Side-chain swaps in a minibinder against an HPt domain-containing protein

A phenylalanine, set in a helix beside a strip of leucines, marked the site on the target, an HPt domain-containing protein from Gammaproteobacteria. The starting binder, a 67-residue protein with two helices, laid a tryptophan against it. All structures and effects on binding came from computer predictions, and none was measured.

Target sequence: MCSSTHWEIRSGWPLIGALGILRPDYSGICPKGGQPAMSEALKDIDPDVQLNLRDLMQDDYRLLVDTFLADAAKRMMQLAQSLDSADWESFRQAAHSFKGSCGNMGAQALQQACSEAESAALSADATAARQAYQDLRRLFLRAEMALTH

Starting binder: SLEEEYRRLKRESREELRRILEAVQEAQRSGDDPRADELWEEFLEEASATHRRLKDLERRIAEAADA

Predicted structure:
């Protein structure tokens, strides 16, 4: 059993902050990958959230996805710029806003990586922030693929 | 009835969410980033509020139908 966060997903809303303790399988704080891939595996897009949003928005779901992706691209630019200038408050603000968007769209893995980026900014830890940004880049591409297929 | 209220809320919320979303898209297209940010936050807040209300109605419908 993993200490996975609770997802109150019946209506498609993950709880923001519920994933604040999930760790990558890499070293650092949680070095193992002994976690089952089932309920605690963070999804690129939660299919239950996606289904609920499709049901709610109907023909406008594509507009919603396009809008989210445009916002996400802007947040990624803000994160990159803030990282380059070591502006940790701007980095934190962009990560925080992106986390909220990801949570509402069911982008669980992205949401967790935003939380890690936010934590890195609060610690002014440039190495952790750069790693979190690299993770966000990979995960954003995966979420985009999941949302557009 | 609770089911009627659920369907009405869903329809009305979808109409409101669509209007906000269209405004976000227009602000994004015109490059008005501060306005797009404000409207996008408004969309997320309304969507989140709708989710909570629909979830509450779903629970109450299930409780009323409990055999």
């Amino acid at each position: 059993m993993c200490s996975s966060t609770h997802w109150e997903i019946r209506s498609g809303w993950p709880l923001i902050g519920a994933l604040g303790i999930l760790r990558p399988d890499y070293s650092g704080i949680c070095p193992k990958g002994g976690q089952p891939a089932m309920s605690e595996a963070l999804k690129d897009i939660d299919p239950d959230v996606q289904l609920n949003l499709r049901d709610l928005m109907q023909d406008d779901y594509r507009l919603l996805v396009d809008t989210f992706l445009a916002d996400a691209a802007k947040r990624m630019m803000q994160l990159a710029q803030s990282l380059d200038s070591a502006d940790w408050e701007s980095f934190r603000q962009a990560a925080h806003s992106f986390k909220g968007s990801c949570g509402n769209m069911g982008a669980q893995a992205l949401q967790q990586a935003c939380s890690e980026a936010e934590s890195a900014a609060l610690s002014a830890d440039a190495t952790a922030a750069r790693q979190a940004y690299q993770d966000l880049r990979r995960l954003f591409l995966r979420a985009e693929m999941a949302l557009t297929h | 009835s609770l089911e009627e209220e659920y369907r009405r809320l869903k329809r009305e919320s979808r109409e409101e969410l669509r209007r906000i979303l269209e405004a976000v898209q227009e602000a994004q297209r015109s490059g008005d980033d501060p306005r797009a940010d404000e409207l996008w936050e408004e969309f997320l807040e309304e969507a989140s509020a709708t989710h909570r209300r629909l979830k509450d109605l779903e629970r109450r419908i299930a409780e009323a139908a409990d055999a």

The binder's first helix ran along target L56, M57, L63, L64 and T67, and from its second helix binder W40 reached target F68. Below, swaps and positions refer to the binder, while residues given as a letter and number belong to the target unless marked otherwise.

(1) The first mutant changed R to Y at position 18, D to S at 33 and E to Y at 58. The arginine had formed a salt bridge with D60, the aspartate had grazed K74, and the glutamate had no stable contact. This binder was predicted to stick less well than the starting design, which was kept. In a shifted pose, the serine hydrogen-bonded to K74 and the tyrosine at 18 lay against D60 and L63. Losing the charge pair with D60 may have outweighed these contacts.

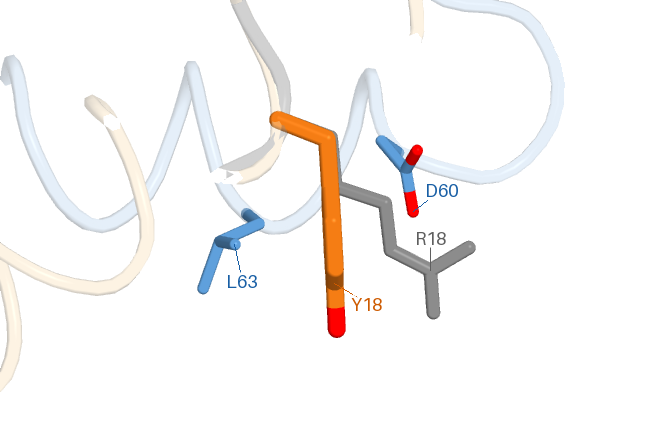
R to Y at position 18 near target D60 and L63, with the old side chain gray, the new one orange and target residues blue. These views use one predicted model apiece and draw its polar contacts as dashes; the text counts only contacts that most of the models share.

(2) K to A at position 10 was paired with L to N at 44. The lysine had formed a salt bridge with D55, and the leucine had rested on S101 and N104. In silico, the pair raised affinity, and this mutant became the best design so far. The alanine made no lasting contact, and the asparagine only brushed W13, P14 and N104. The binder shifted, bringing its D33 against R75 and its D37 against S97. This reseating may have mattered, since the new side chains' own contacts did not explain the gain.

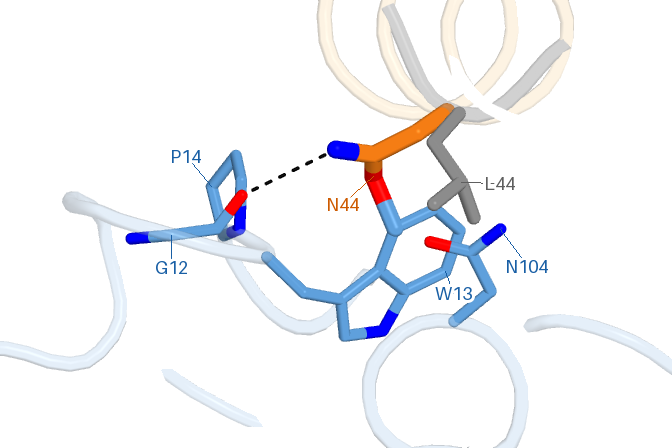
L to N at position 44, with target G12, W13, P14 and N104.

(3) The next swaps were A to Q at position 47, H to L at 51 and D to A at 66. The alanine had grazed W13 and L56, the histidine had leaned on N52, and the aspartate had no steady partner. The net result was improved predicted binding, and all three were carried forward. As the pose adjusted, the glutamine met L53 and hydrogen-bonded to the backbone of N104, while the leucine covered L56. Binder D33 lost its salt bridges, but binder D37 gained one with K74. Added nonpolar contact and a backbone anchor plausibly contributed together.

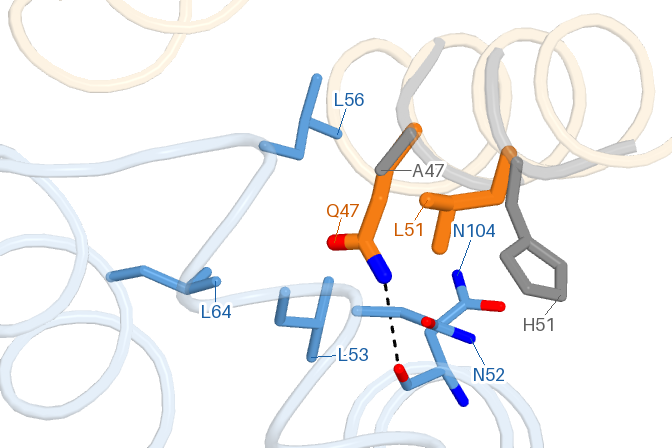
H to L at position 51 and A to Q at 47, with target N52, L53, L56, L64 and N104.

(4) This mutant combined Q to M at position 25, G to Q at 31, D to E at 37 and S to L at 48. The glutamine had touched L63 and hydrogen-bonded to T67, and the aspartate had bridged K74 and R75. The serine had grazed N104, and the loop glycine had no partner. Predicted binding went down, and the swaps were dropped. The methionine kept the packing without the hydrogen bond, the new glutamine bonded to K74, and the glutamate bonded to S97 in place of the salt bridges. Binder W40 also lost its hydrogen bonds to D71 and S101, so a disturbed polar network was the likely cost.

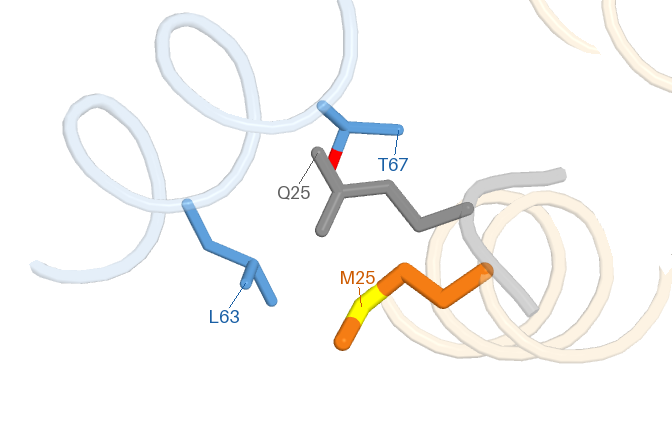
Q to M at position 25, with target L63 and T67.

(5) A to I at position 10 accompanied L to K at 21 and E to D at 22. The leucine had sat on L63, L64 and T67, while the alanine and glutamate had skimmed L56 and L63, respectively. Once these swaps were introduced, the design became a much weaker binder in the model. The lysine lay along D60, L63 and L64, the pose moved, and binder F43 left M57. Burying a charge among leucines is costly and may have driven the loss.

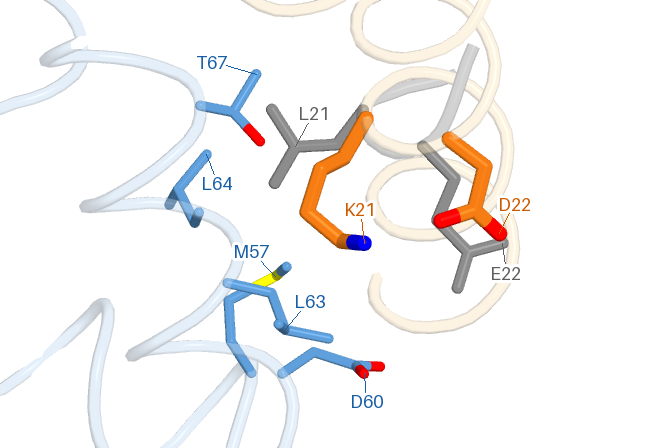
L to K at position 21 and E to D at 22, with target M57, D60, L63, L64 and T67.

(6) R to M at position 14 was joined by G to A at 31. The arginine had lain against M57 and Q58 and hydrogen-bonded to the backbone of L56, while the glycine made no steady contact. This binder was expected to hold the target less well than the best design so far. Methionine preserved the packing but not the hydrogen bond, a plausible cause. The alanine found no partner, though it might have strained the binder's loop.

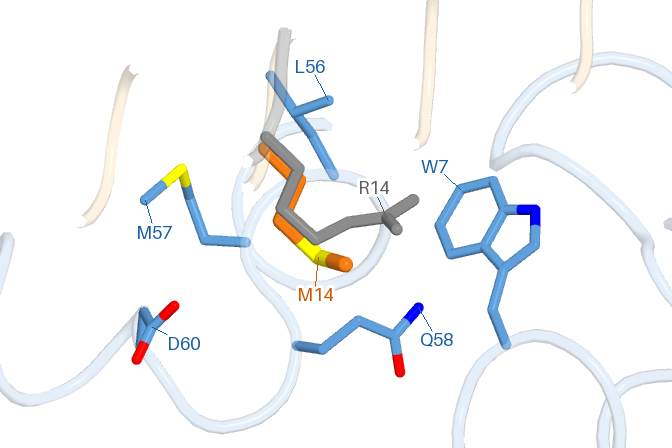
R to M at position 14, with target W7, L56, M57, Q58 and D60.

(7) Here the swaps were L to K at position 21, Q to N at 28, Q to V at 47 and L to Y at 54. The leucines had covered L63, L64 and T67 (position 21) and grazed L56 (54). The glutamines had bonded to the backbones of T67 (28) and N104 (47). In silico, affinity fell steeply. No reliable binding geometry emerged, so new contacts could not be assigned. The lysine shared with mutant 5 was one suspect, and the removal of the two glutamines another.

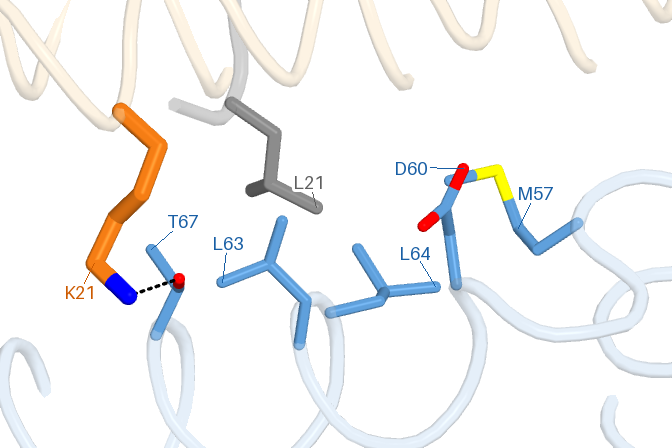
L to K at position 21, with target M57, D60, L63, L64 and T67.

(8) This mutant carried I to L at position 20, Q to F at 28, D to S at 33 and F to H at 43. The isoleucine had no stable contact, the glutamine had bonded to the T67 backbone, the aspartate had grazed K74, and the old phenylalanine had covered M57 and L64. On balance, computed binding improved, making this the best design so far. The new phenylalanine lay on A70 and D71, and the serine bonded to K74 through both side chain and backbone. The histidine only brushed L64, and the leucine stayed clear. A ring suits the flat surface beside a small alanine and probably helped, although no swap was tested alone.

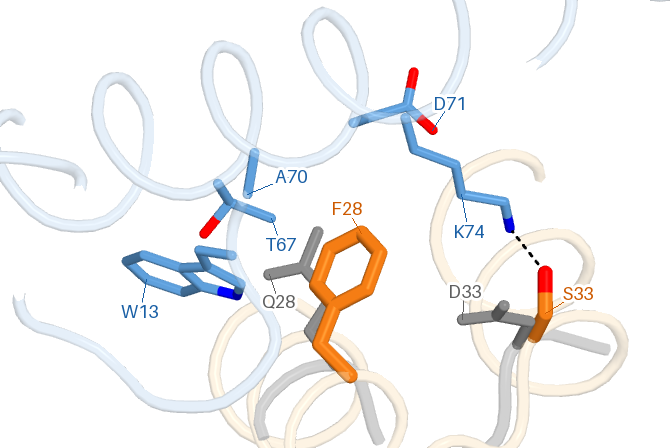
Q to F at position 28 and D to S at 33, with target W13, T67, A70, D71 and K74.

(9) N to L at position 44 was paired with Q to R at 47. The asparagine had rested on N104, and the glutamine had touched L53 and bonded to the N104 backbone. Predicted binding went down sharply. The binder took a different pose, with the leucine on A73, M76, M77 and F140 and the arginine bridging D66 and E144. A long, charged side chain may have fitted poorly beside L53.

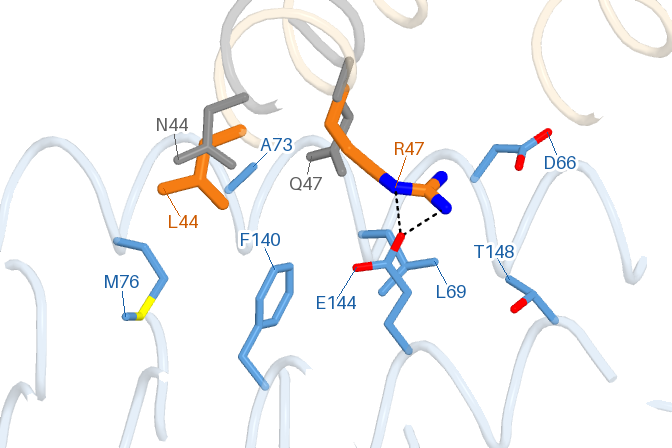
Q to R at position 47 and N to L at 44, with target D66, L69, A73, M76, F140, E144 and T148.

(10) The swaps were D to H at position 37, Q to V at 47 and T to W at 50. The aspartate had bridged K74 and R75 despite the nearby like charge of D71, the glutamine had held L53 and N104, and the threonine had touched L56. With these in place, the modelled binder became much weaker. The histidine bonded to D71 but formed no salt bridges, the valine only skimmed L53 and L56, and the tryptophan found no partner. Binder R14 lost its backbone bond as the pose shifted, suggesting that several anchors had loosened together.

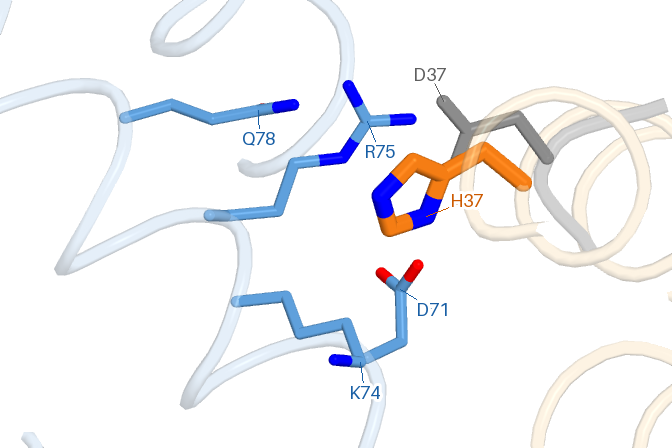
D to H at position 37, with target D71, K74, R75 and Q78.

(11) This mutant changed R to I at position 14, R to N at 18, L to T at 21 and F to Y at 28. The old residues had spanned the site, touching L56 to Q58, then D60, then L63, L64 and T67, and finally A70 and D71. It was predicted to stick far less well than the best design so far. The model could not place it with confidence, probably because so much of the first helix's binding face had changed at once.

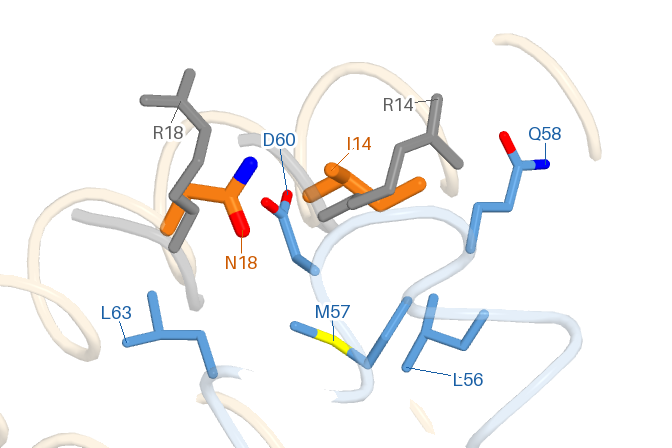
R to I at position 14 and R to N at 18, with target L56, M57, Q58, D60 and L63.

(12) L to F at position 17 came with R to A at 18 and L to R at 54. The first leucine had nestled against L56 and M57, the arginine had paired with D60, and the second leucine had grazed L56. In silico, the set lowered affinity severely. Again no trustworthy pose was found. Alanine could not supply the salt bridge, and the ring may have been too bulky for position 17.

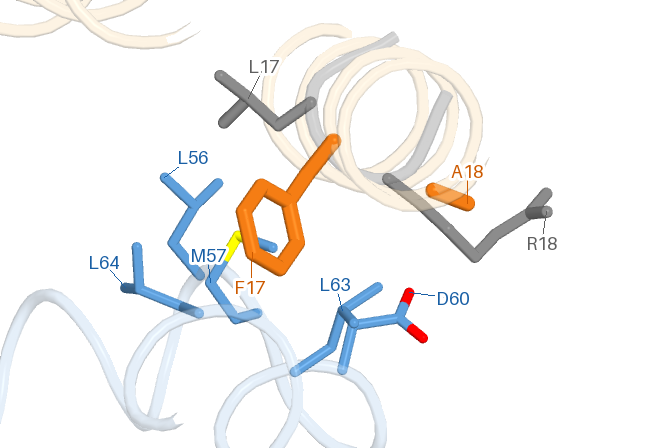
L to F at position 17 and R to A at 18, with target L56, M57, D60, L63 and L64.

(13) The next mutant had L to H at position 21, Q to N at 47 and L to M at 51. These positions had contacted L63, L64 and T67; L53 and N104; and L56, respectively. The upshot was much poorer predicted binding. The histidine hydrogen-bonded to T67 and the L63 backbone but left L64, and binder V24, Q25 and F28 lost packing. The shorter asparagine missed the N104 backbone bond, while the methionine moved to N52 and L53. The new polar bonds apparently could not replace close nonpolar contact.

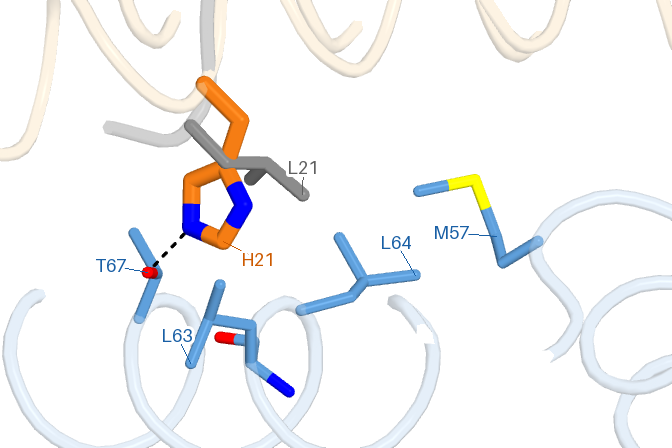
L to H at position 21, with target M57, L63, L64 and T67.

(14) The swaps were L to Y at position 17, E to M at 22, S to Y at 48 and L to W at 51. Both leucines had touched L56, the first also M57, while the glutamate and serine had grazed L63 and N104. Computed binding dropped steeply. In a different pose, the tyrosine at 17 met L15, L19 and M57, the tryptophan met A18, and the methionine lay on L63. As in mutant 12, a ring at 17 may have crowded the surface around L56.

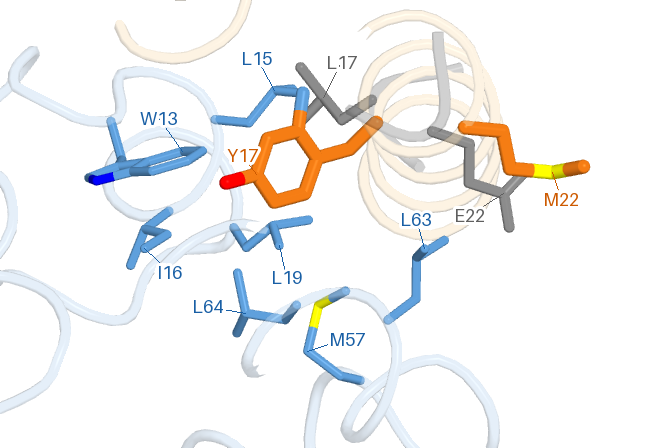
L to Y at position 17 and E to M at 22, with target W13, L15, I16, L19, M57, L63 and L64.

(15) This mutant combined H to Y at position 43, N to L at 44, S to Q at 48 and L to F at 51. The histidine had brushed L64, the asparagine and serine had touched N104, and the leucine had covered L56. The design became neither a clearly tighter nor a weaker binder in the model, and was not adopted. The tyrosine settled on L64, the leucine and glutamine engaged N104, and the phenylalanine spread over N52, L53 and L56. These added contacts did not explain the unchanged result. Tolerance of leucine at 44 pointed to the arginine as the likelier problem in mutant 9.

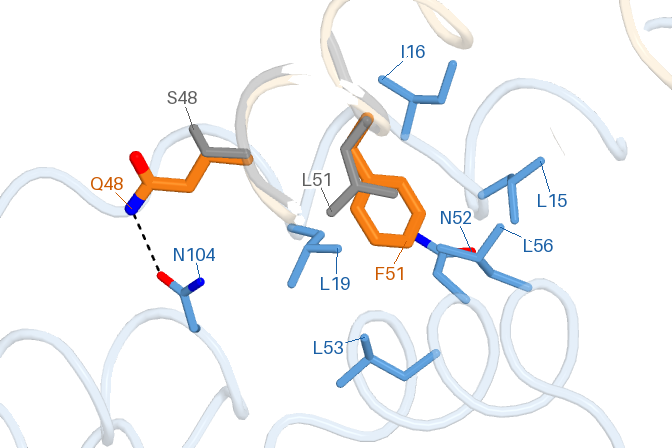
L to F at position 51 and S to Q at 48, with target L15, I16, L19, N52, L53, L56 and N104.

(16) F to E at position 28 was paired with N to S at 44. The phenylalanine had lain on A70 and D71, and the asparagine on N104. This binder was expected to hold the target far less well than the best design so far. In a shifted pose, the glutamate bridged to K74 but sat close to D71, and the serine touched G100. Lost ring packing and repulsion between the acids probably outweighed the salt bridge.

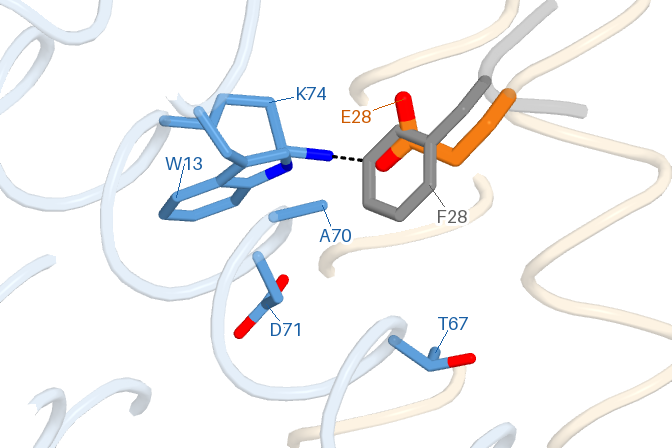
F to E at position 28, with target W13, T67, A70, D71 and K74.

(17) R to Q at position 14 accompanied E to M at 22. The arginine had touched M57 and Q58 and bonded to the L56 backbone, while the glutamate had skimmed L63. In silico, affinity was essentially unaltered, and the best design so far was retained. The glutamine bonded to the M57 backbone and to D60, and the methionine still only skimmed L63. Set against mutant 6, this suggested that hydrogen bonding mattered more than charge at position 14.

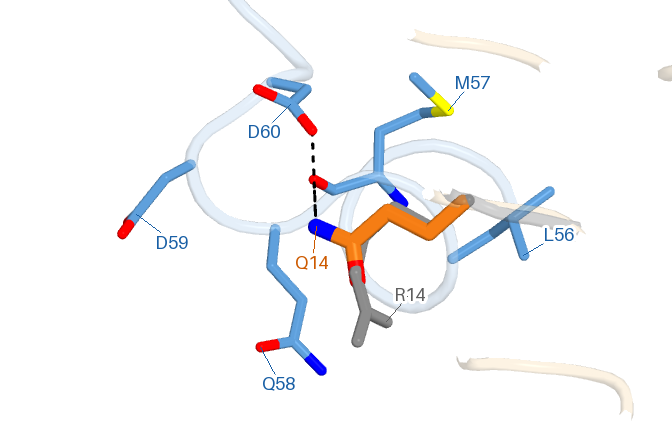
R to Q at position 14, with target L56, M57, Q58, D59 and D60.

The best design overall was mutant 8, which also carried the swaps of mutants 2 and 3. It had a confidently modelled interface and was predicted to bind far better than the start.

Final binder: SLEEEYRRLARESREELRRLLEAVQEAFRSGDSPRADELWEEHNEEQSATLRRLKDLERRIAEAAAA

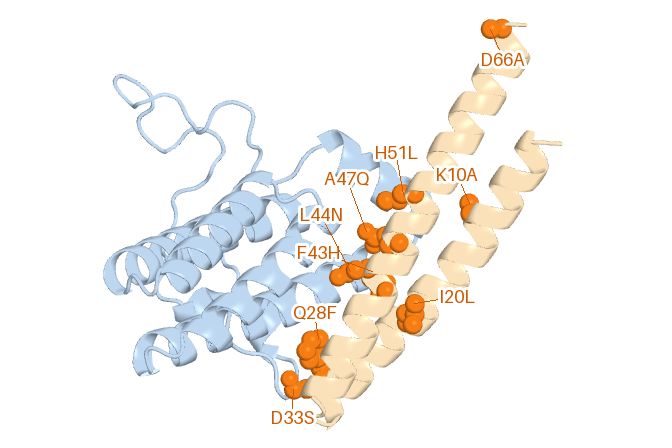
The final complex, with the target pale blue, the binder pale orange and side chains that differ from the start as orange spheres.

The predictions favored a nonpolar core ringed by well-placed polar groups, although swaps always came in sets and single-position preferences remained inferences. In the core, they favored leucine at positions 17 and 21 against L56, M57, L63 and L64, a nonpolar residue at 51 over L56, and phenylalanine at 28 over A70. Binder W40, never varied, packed against F68 and bonded to D71 and S101.

Around this core, they favored a long hydrogen-bond donor at 14, arginine at 18 for D60, glutamine at 25 for T67, serine at 33 and aspartate at 37 for K74 (the aspartate also reaching R75), and glutamine at 47 for the N104 backbone. Positions 43, 44 and 48 appeared more tolerant. The features to avoid, each present in mutants with much poorer predicted binding, were rings at 17, polar or charged residues at 21, an acid at 28 beside D71, and shorter or charged replacements for the glutamine at 47.